# Mutating a minibinder against a fungal N-terminal domain

The target was a fungal N-terminal domain-containing protein from Sordariales.

Target sequence: MADPLSVGASLLAFIGLADRIIRLSKYCIDGLKDAPSDFRMIHGEVSSLRTIVDDLTGIDQLSLFAKGGPLEACYRCLSNLEGLLPTDASQGQGQGHRRRLTIAELAWPLKQNKARKLLAELSQHKATLLLMMSGDIM

Starting minibinder: NPRERKRRKLMRIYEQLASQYQDLLEMAKEVRAAAKDDDDDDDDDDDNEEIIAVLEDMLRNNMRQLDDLEAQIDALEQ

Modelled complex:
């Protein structure tokens, strides 16, 4: 029985996805001369979220994984964000990673509006997650 | 000691959000400086307006969470 985010294993998948996005966004920030601000915004927001969710692993509060809750919403936003980032940049194999950075830079104007909408959604869901963590523990 | 454990977790989250708040402020200053470089703040309706709106939303969310965390940390210290 494999639910997307309803069980403890889903928390590890969440953190893995966040880590990939952090690595991909940092790759673009470091590799592009004038990287769009969007990558720094993504990197910072996902890093913040990763830190918050890492505390959930330590608490072991399975009730926060409720279906339709903010954790599931964050995961969905992260999955969509990952789809916008350059996937080949993650491995750095001597196979023209500079070319892939150039392609990602050229494609970004087509993706940036969707990325910005996802960032705004993610920020809102992160705020809801923090409220639930704070309120439910009271 | 569950109160101390919760307090330390909230402090860790607070510190991360405070750091992010400063980063967002710097990005907003950079974007606004670029827009002001020519005219005043009202010069165009391009991606700069959209980036600023997203940054302001993120700053607003972040500040609200910092305020909420401060209140909860204070309550745990009573």
């Amino acid at each position: 029985m494999a639910d997307p985010l309803s069980v403890g294993a889903s928390l590890l998948a969440f953190i893995g996805l966040a880590d990939r996005i952090i690595r991909l966004s940092k790759y673009c920030i470091d590799g592009l001369k004038d990287a769009p601000s969007d990558f720094r915004m993504i990197h910072g927001e996902v890093s913040s979220l990763r830190t918050i969710v890492d505390d959930l692993t330590g608490i072991d509060q399975l009730s926060l994984f409720a279906k339709g809750g903010p954790l599931e919403a964050c995961y969905r936003c992260l999955s969509n964000l990952e789809g916008l980032l350059p996937t080949d940049a993650s491995q750095g194999q001597g196979q023209g990673h500079r070319r892939r950075l150039t392609i990602a830079e050229l494609a970004w104007p087509l993706k940036q509006n969707k990325a910005r909408k996802l960032l705004a959604e993610l920020s809102q869901h992160k705020a809801t997650l923090l409220l639930m963590m704070s309120g439910d523990i009271m | 000691n569950p109160r101390e454990r919760k307090r330390r977790k909230l402090m860790r989250i607070y510190e991360q959000l405070a750091s992010q708040y400063q980063d967002l402020l710097e990005m907003a200053k950079e974007v606004r400086a670029a827009a002001k470089d020519d005219d005043d703040d009202d010069d165009d309706d391009d991606d700069n307006e959209e980036i600023i709106a997203v940054l302001e939303d993120m700053l607003r969310n972040n500040m609200r969470q910092l305020d909420d965390l401060e209140a909860q940390i204070d309550a745990l210290e009573q």

All structures and mutation effects here were computed predictions, not measurements.

## 1. Glu26Lys

The Glu26Lys variant was predicted to be equivalent to its parent, the starting design. Neither side chain made steady contact with the target, which probably explains why reversing the charge mattered so little. The mutation was not kept.

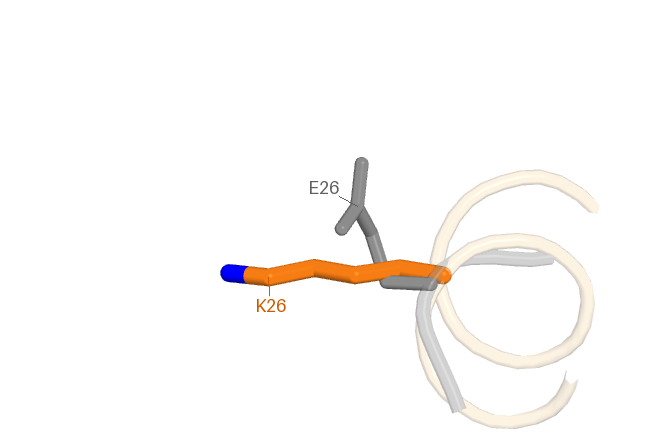
Glu26Lys, with the old side chain in gray and the new in orange; target residues, blue in close-ups, are too distant to appear here. Here and below, any dashes link polar atoms that lie close in one sampled model; some don't hold up in repeat predictions, and the text doesn't count them.

## 2. Arg5His + Leu55Ile

Predicted binding was unaffected by Arg5His + Leu55Ile, and the parent stayed. Binder position 5 had no lasting partner either way. Ile55 rested against target Met41 as leucine had, suggesting that either hydrophobic shape suited that spot.

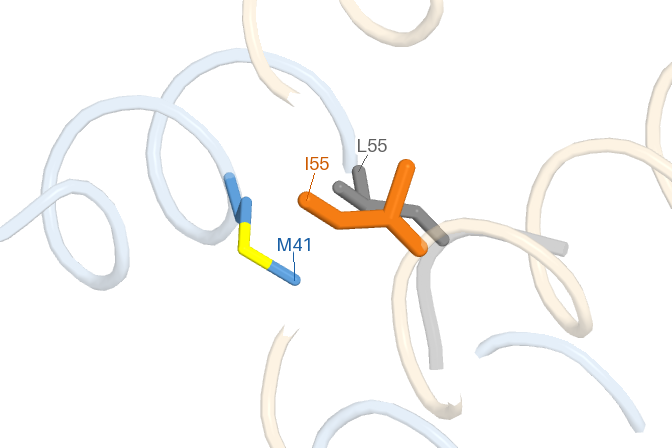
Leu55Ile beside target Met41.

## 3. Leu69Tyr

Carrying Leu69Tyr, the design was predicted to bind far more strongly, and it became the parent. Leu69, on the binder's second helix, had made no steady contact. Tyrosine reached target Leu130 and Ser134, lying against them and hydrogen bonding to their backbone. Its longer reach and polar tip plausibly anchored this end of the helix.

The binder's first helix changed partners too: Leu10 met target Ile137, while Ile13 left target Ile52 and Leu130, and Lys9 lost its hydrogen bond to the backbone of target Asp55.

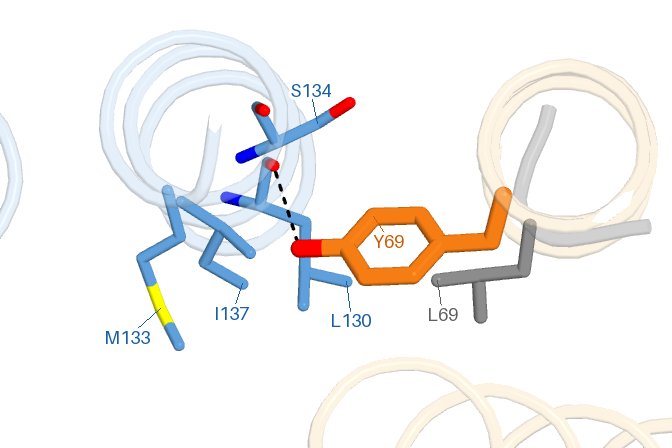
Leu69Tyr with target Leu130, Met133, Ser134 and Ile137.

## 4. Ile51Thr

With Ile51Thr, the complex was predicted to form about as readily, so the parent was retained. Isoleucine had touched target Ser37, Met41 and Arg116. The smaller, polar threonine lost Ser37, kept Met41 and hydrogen bonded to Arg116, apparently an even trade.

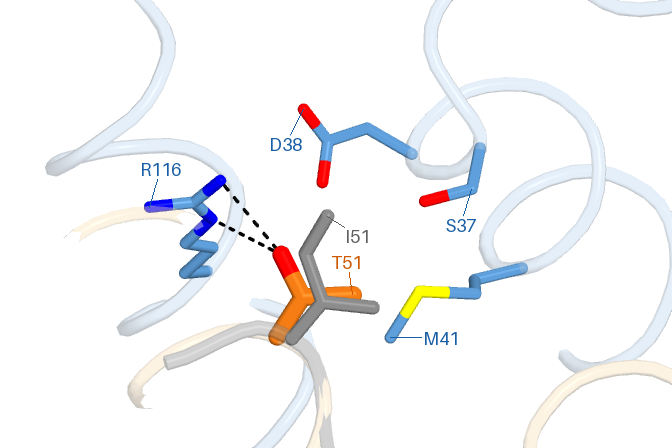
Ile51Thr with target Ser37, Asp38, Met41 and Arg116.

## 5. Arg12Tyr + Tyr69Trp

Modeling suggested that Arg12Tyr + Tyr69Trp greatly loosened binding, and the pair was dropped. The binder could not be placed reliably, so its new contacts were unknown. Tyrosine could not reproduce Arg12's salt bridge to target Asp55, and the bulkier tryptophan lacked Tyr69's hydroxyl. Either change, or both, could have been responsible.

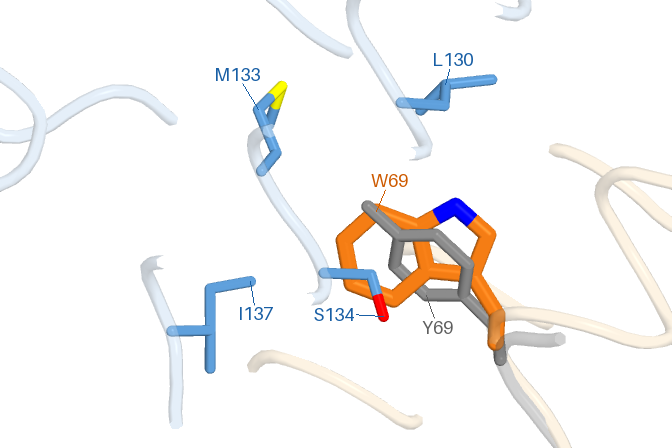
Tyr69Trp, overlaid on the parent's pose, with target Leu130, Met133, Ser134 and Ile137.

## 6. Val54Phe

For Val54Phe, computed binding was weaker than the parent's, and the variant was set aside. The ring kept valine's contacts with target Met41 and Arg116 and added Leu119 and Ala120. However, binder Asn61, two turns along the helix, lost its hydrogen bond to target Ser123 and its contact with Ala127. Fitting the extra bulk may have disturbed that neighboring patch.

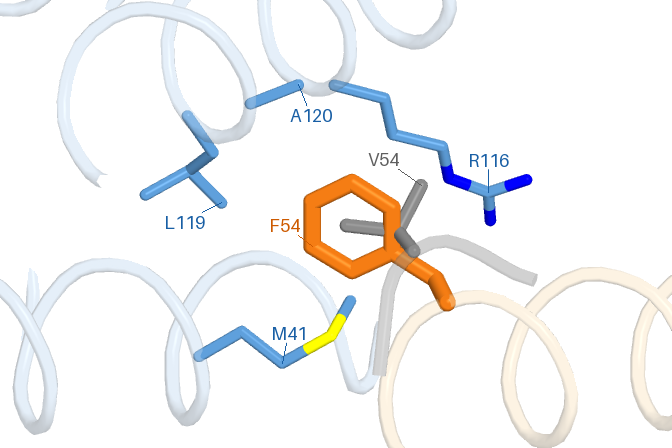
Val54Phe among target Met41, Arg116, Leu119 and Ala120.

## 7. Ile51Thr + Asp68Thr

The predicted verdict on Ile51Thr + Asp68Thr was an improved binder, and both mutations were carried forward. Thr51 again hydrogen bonded to target Arg116. Thr68 gave up aspartate's hydrogen bond to target Ser134 and only grazed that residue and Leu131.

Since Ile51Thr alone had been neutral in this parent, the gain pointed to Asp68Thr, by itself or in combination. The contacts did not explain it, though removing a charge beside a hydrophobic patch may have helped.

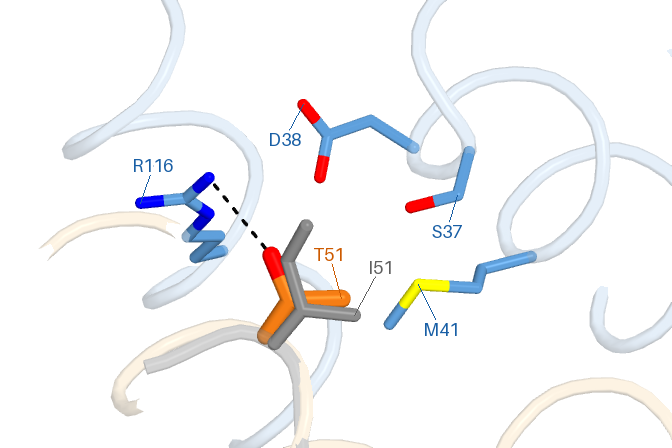
Ile51Thr near target Ser37, Asp38, Met41 and Arg116.

## 8. Lys9Arg + Glu50Ser

Lys9Arg + Glu50Ser left predicted binding essentially unchanged, and neither was kept. Binder position 9 switched from target Ile137 to Ile59. Ser50 replaced glutamate's salt bridge to target Arg116 with a hydrogen bond, suggesting that this charge pair was dispensable.

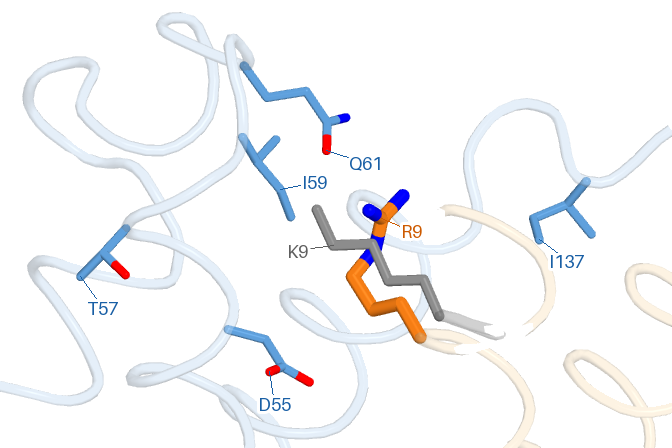
Lys9Arg with target Asp55, Thr57, Ile59, Gln61 and Ile137.

## 9. Asp23Glu + Val54Phe + Asn61Arg + Gln72Met

Carrying Asp23Glu + Val54Phe + Asn61Arg + Gln72Met, the design was expected to bind more strongly, and it became the parent. The longer Glu23 just reached target Arg40 and Gly44, where aspartate had made no steady contact. Phe54 added target Leu119 to valine's partners. Arg61 hydrogen bonded to the backbone of target Ala120, replacing asparagine's bond to Ser123. Met72 offered a less polar surface to the same target residues, Ser134 and Met138.

No mutation could be credited individually. Val54Phe had hurt on its own in an earlier parent, so its effect may have depended on neighbors such as position 61.

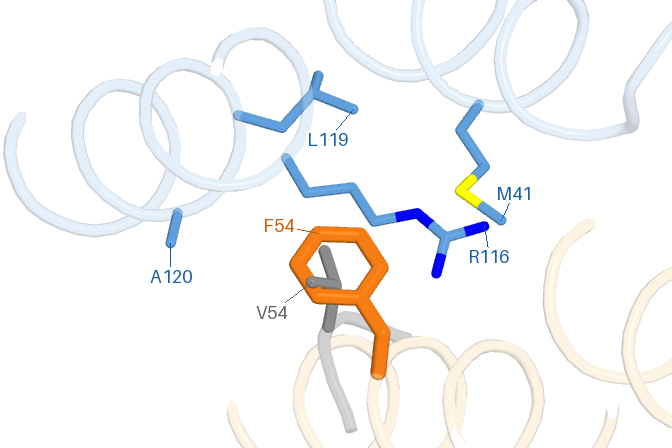
Val54Phe with target Met41, Arg116, Leu119 and Ala120.

## 10. Met27Ile

After Met27Ile, the complex was predicted to form as readily as before, and the parent stayed. Both side chains lay against target Arg40 and Met41, which seemed to accept a flexible or a branched hydrophobic partner.

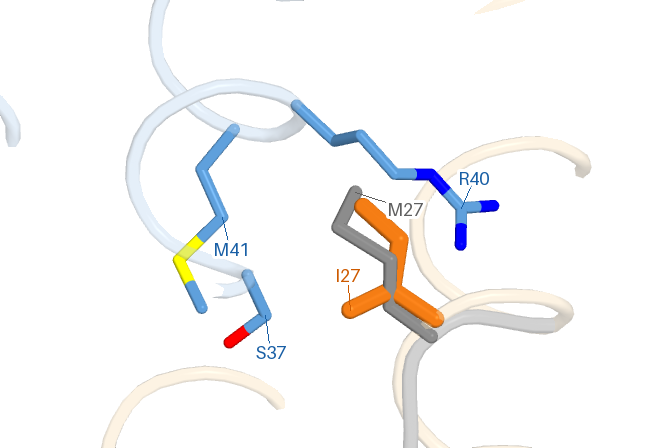
Met27Ile beside target Ser37, Arg40 and Met41.

## 11. Glu26Lys

The model suggested that Glu26Lys did not change binding in this parent either, and it was left out. Both residues only brushed target Arg40, probably too loosely for their charge to matter.

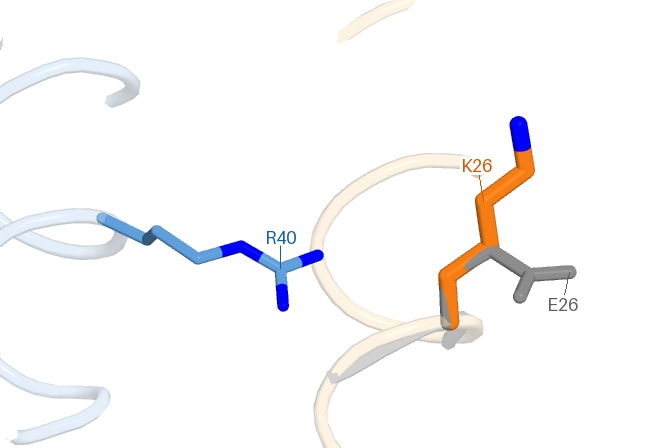
Glu26Lys near target Arg40.

## 12. Gln16Ala + Met27Ile + Asp44Glu + Tyr69Val

For Gln16Ala + Met27Ile + Asp44Glu + Tyr69Val, predicted binding was stronger, making this the new parent. Ala16 still touched target Ser48 and Thr51, Ile27 still touched target Arg40 and Met41, and position 44 had no steady partner. Val69 stayed against target Leu130 but lost tyrosine's backbone hydrogen bond and its Ser134 contact.

Binder Lys9, Ile13 and Gln20 gained contacts with target Asp55, Ile52 and Gly44, respectively, while some contacts with target Ser123, Leu130 and Ile137 disappeared. Smaller side chains may have let the first helix settle closer. Only Met27Ile had been tried alone, without effect, so the source of the gain remained unresolved.

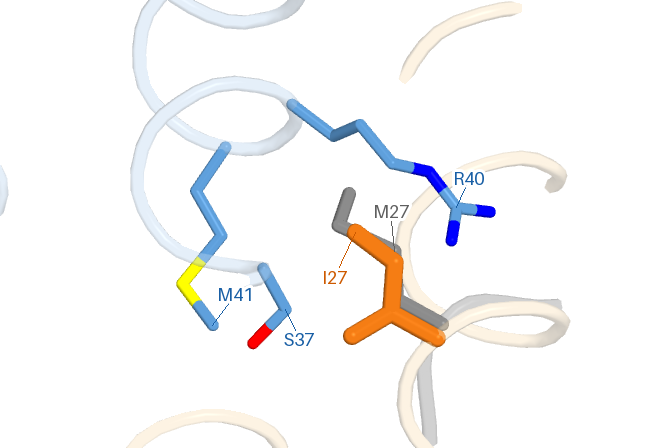
Met27Ile with target Ser37, Arg40 and Met41.

## 13. Leu24Ile + Thr51Ile

Leu24Ile + Thr51Ile gave an equivalent binder in the prediction and was not adopted. Ile24 made fuller contact with target Met41 than leucine had, while Ile51, lacking a hydroxyl, lost the hydrogen bond to target Arg116. The effects may have been small or may have canceled.

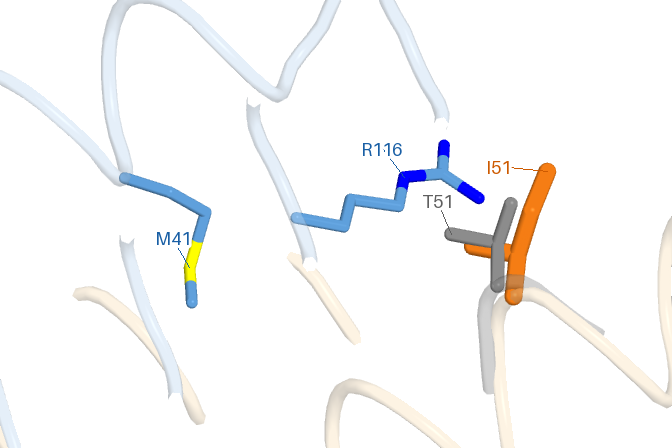
Thr51Ile with target Met41 and Arg116.

## 14. Gln20Arg

Gln20Arg diminished predicted binding and was discarded. Glutamine, in the middle of the binder's first helix, had hydrogen bonded to target Glu45, Ser48 and Lys126. Arginine formed a salt bridge to Glu45 and a bond to the backbone of target Met41, but abandoned Ser48 and Lys126. Binder Glu23 also lost a salt bridge to target Arg40.

An amide both donates and accepts hydrogen bonds, which probably suited this mixed-charge site better than arginine, a donor that would also repel Lys126.

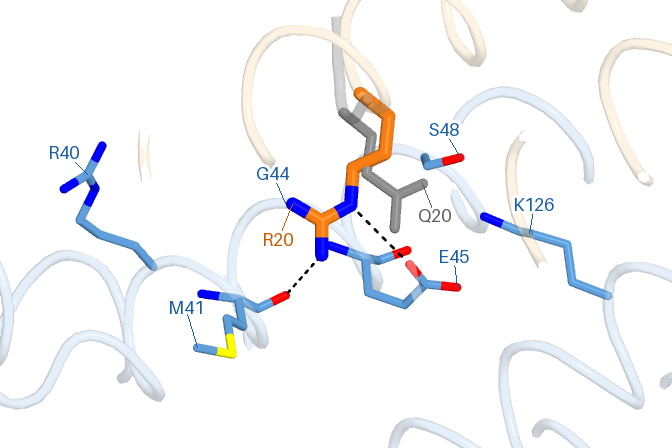
Gln20Arg among target Arg40, Met41, Gly44, Glu45, Ser48 and Lys126.

## 15. Met72Ile

Carrying Met72Ile, the design was expected to bind no differently, so methionine stayed. Both residues nestled against target Met133, Ser134 and Ile137, suggesting that this largely hydrophobic patch was not selective about their shape.

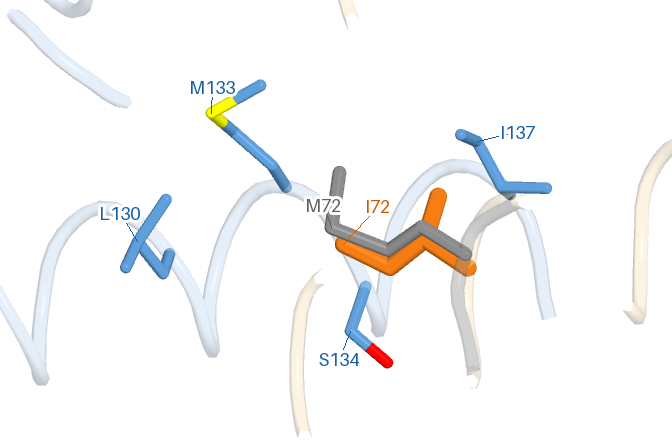
Met72Ile with target Leu130, Met133, Ser134 and Ile137.

## 16. Glu30Gln

With Glu30Gln, the modeled complex formed about as readily, and the parent was retained. A hydrogen bond replaced the salt bridge to target Arg40. A neutral partner seemed sufficient, perhaps because binder Glu23 also paired with that arginine.

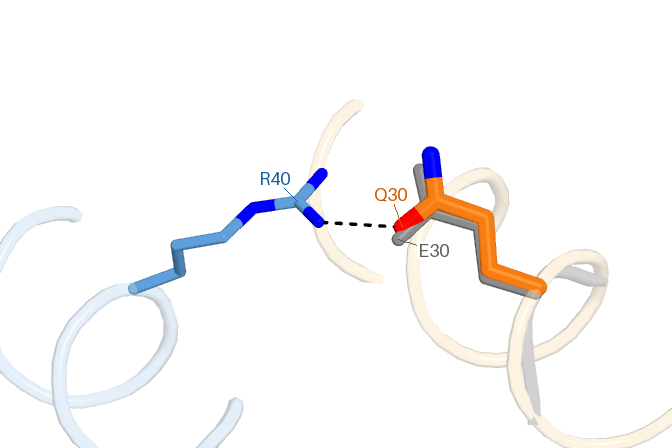
Glu30Gln beside target Arg40.

## 17. Lys6Gln + Lys9Leu + Leu10Ile + Glu30Asp

Modeling suggested that Lys6Gln + Lys9Leu + Leu10Ile + Glu30Asp did not change binding, and none was kept. Position 6 still skimmed target Ile137, while Ile10 met it more fully. Leu9 retained target Asp55 and added Ile59, and the shorter Asp30 preserved the salt bridge to target Arg40. Extra hydrophobic contact near the binder's N-terminus brought no evident benefit in this combination.

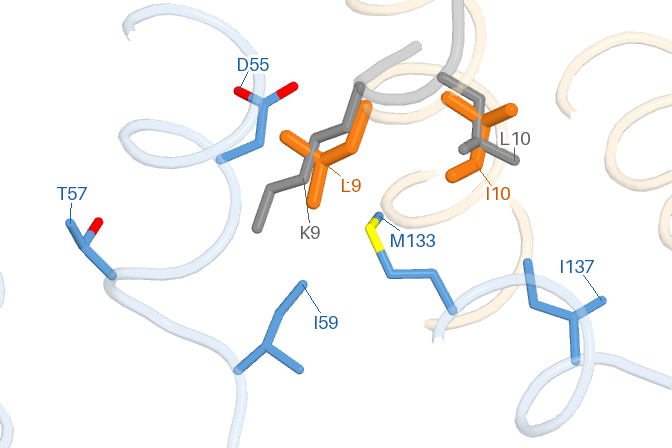
Lys9Leu + Leu10Ile with target Asp55, Thr57, Ile59, Met133 and Ile137.

## 18. Arg61Glu

For Arg61Glu, computed binding was on par with that of the parent, which stayed. Glutamate lost the backbone hydrogen bond to target Ala120 and leaned on target Ser123, as did binder Met58. Tolerance of this reversal suggested that arginine's charge was not essential.

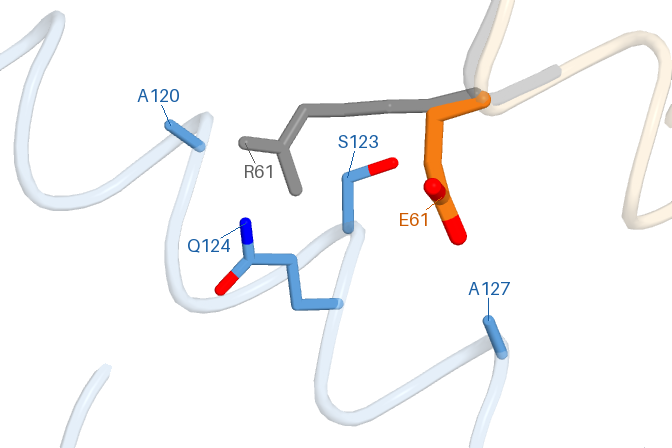
Arg61Glu with target Ala120, Ser123, Gln124 and Ala127.

## 19. Lys9Arg + Leu17Phe + Glu23Gln + Phe54Leu

The predicted verdict on Lys9Arg + Leu17Phe + Glu23Gln + Phe54Leu was a severely impaired binder, and the set was dropped. Arg9 stayed against target Asp55. Phe17 pressed against target Ser48, Ile52, Lys126 and Leu130, a surface leucine had only skimmed. Gln23 exchanged the salt bridge to target Arg40 for a backbone hydrogen bond, and Leu54 traded target Leu119 for Ala120.

Crowding by Phe17, the lost charge pair or reduced coverage of Leu119 could each have contributed, but none was isolated.

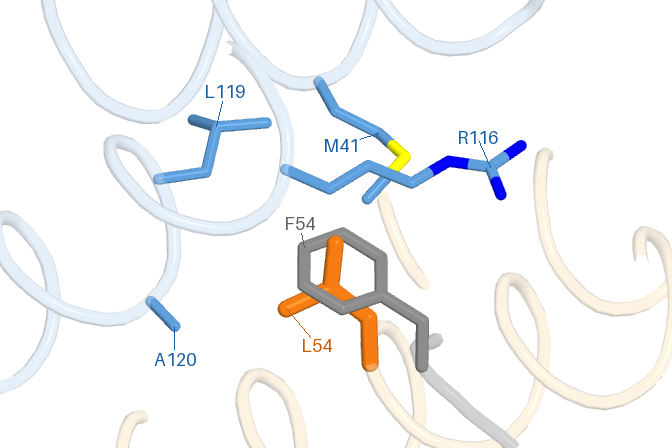
Phe54Leu among target Met41, Arg116, Leu119 and Ala120.

## The resulting design

Variant 12 was the best overall, predicted to bind far better than the start. It carried Gln16Ala + Asp23Glu + Met27Ile + Asp44Glu + Ile51Thr + Val54Phe + Asn61Arg + Asp68Thr + Leu69Val + Gln72Met.

Final sequence: NPRERKRRKLMRIYEALASQYQELLEIAKEVRAAAKDDDDDDDEDDDNEETIAFLEDMLRRNMRQLDTVEAMIDALEQ

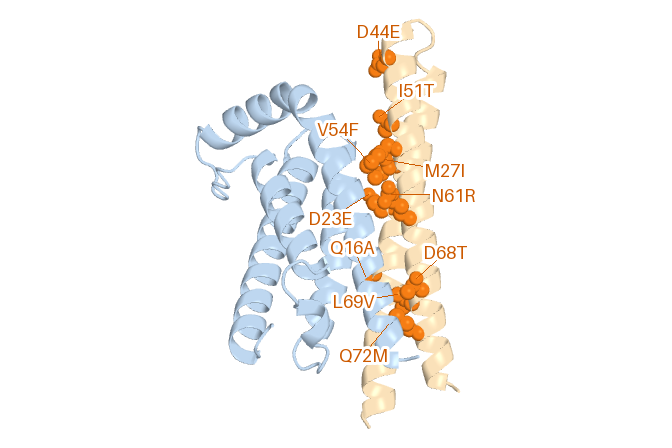
The final complex, with the target in pale blue, the binder in pale orange and side chains that differ from the start as orange spheres.

## What this target wants

On the binder's first helix, the predictions favored matched polar chemistry. The clearest case was the Gln20 amide among target Glu45, Ser48 and Lys126. Around it, binder Arg12 paired with target Asp55, and binder Glu23 and Glu30 with target Arg40. Alanine sufficed at position 16, while position 30 also accepted a neutral amide.

Elsewhere, the favored design covered two largely hydrophobic patches. Binder Ile27, Phe54, Leu55 and Met58 covered target Met41 and Leu119. Binder Thr68, Val69, Met72 and Leu76 followed the target helix from Leu130 to Ile137, with binder Gln65 hydrogen bonding between the patches. Neutral threonine appeared preferable to aspartate at 68. Tyrosine at 69 gave a large predicted gain, although valine served in a later combination.

The predictions argued against arginine at 20 and against introducing phenylalanine at 54 on its own. They also suggested caution about removing the charges at 12 or 23, or placing phenylalanine at 17 or tryptophan at 69, though these were only tried in combinations. A bulkier side chain's new contacts need weighing against what its neighbors lose.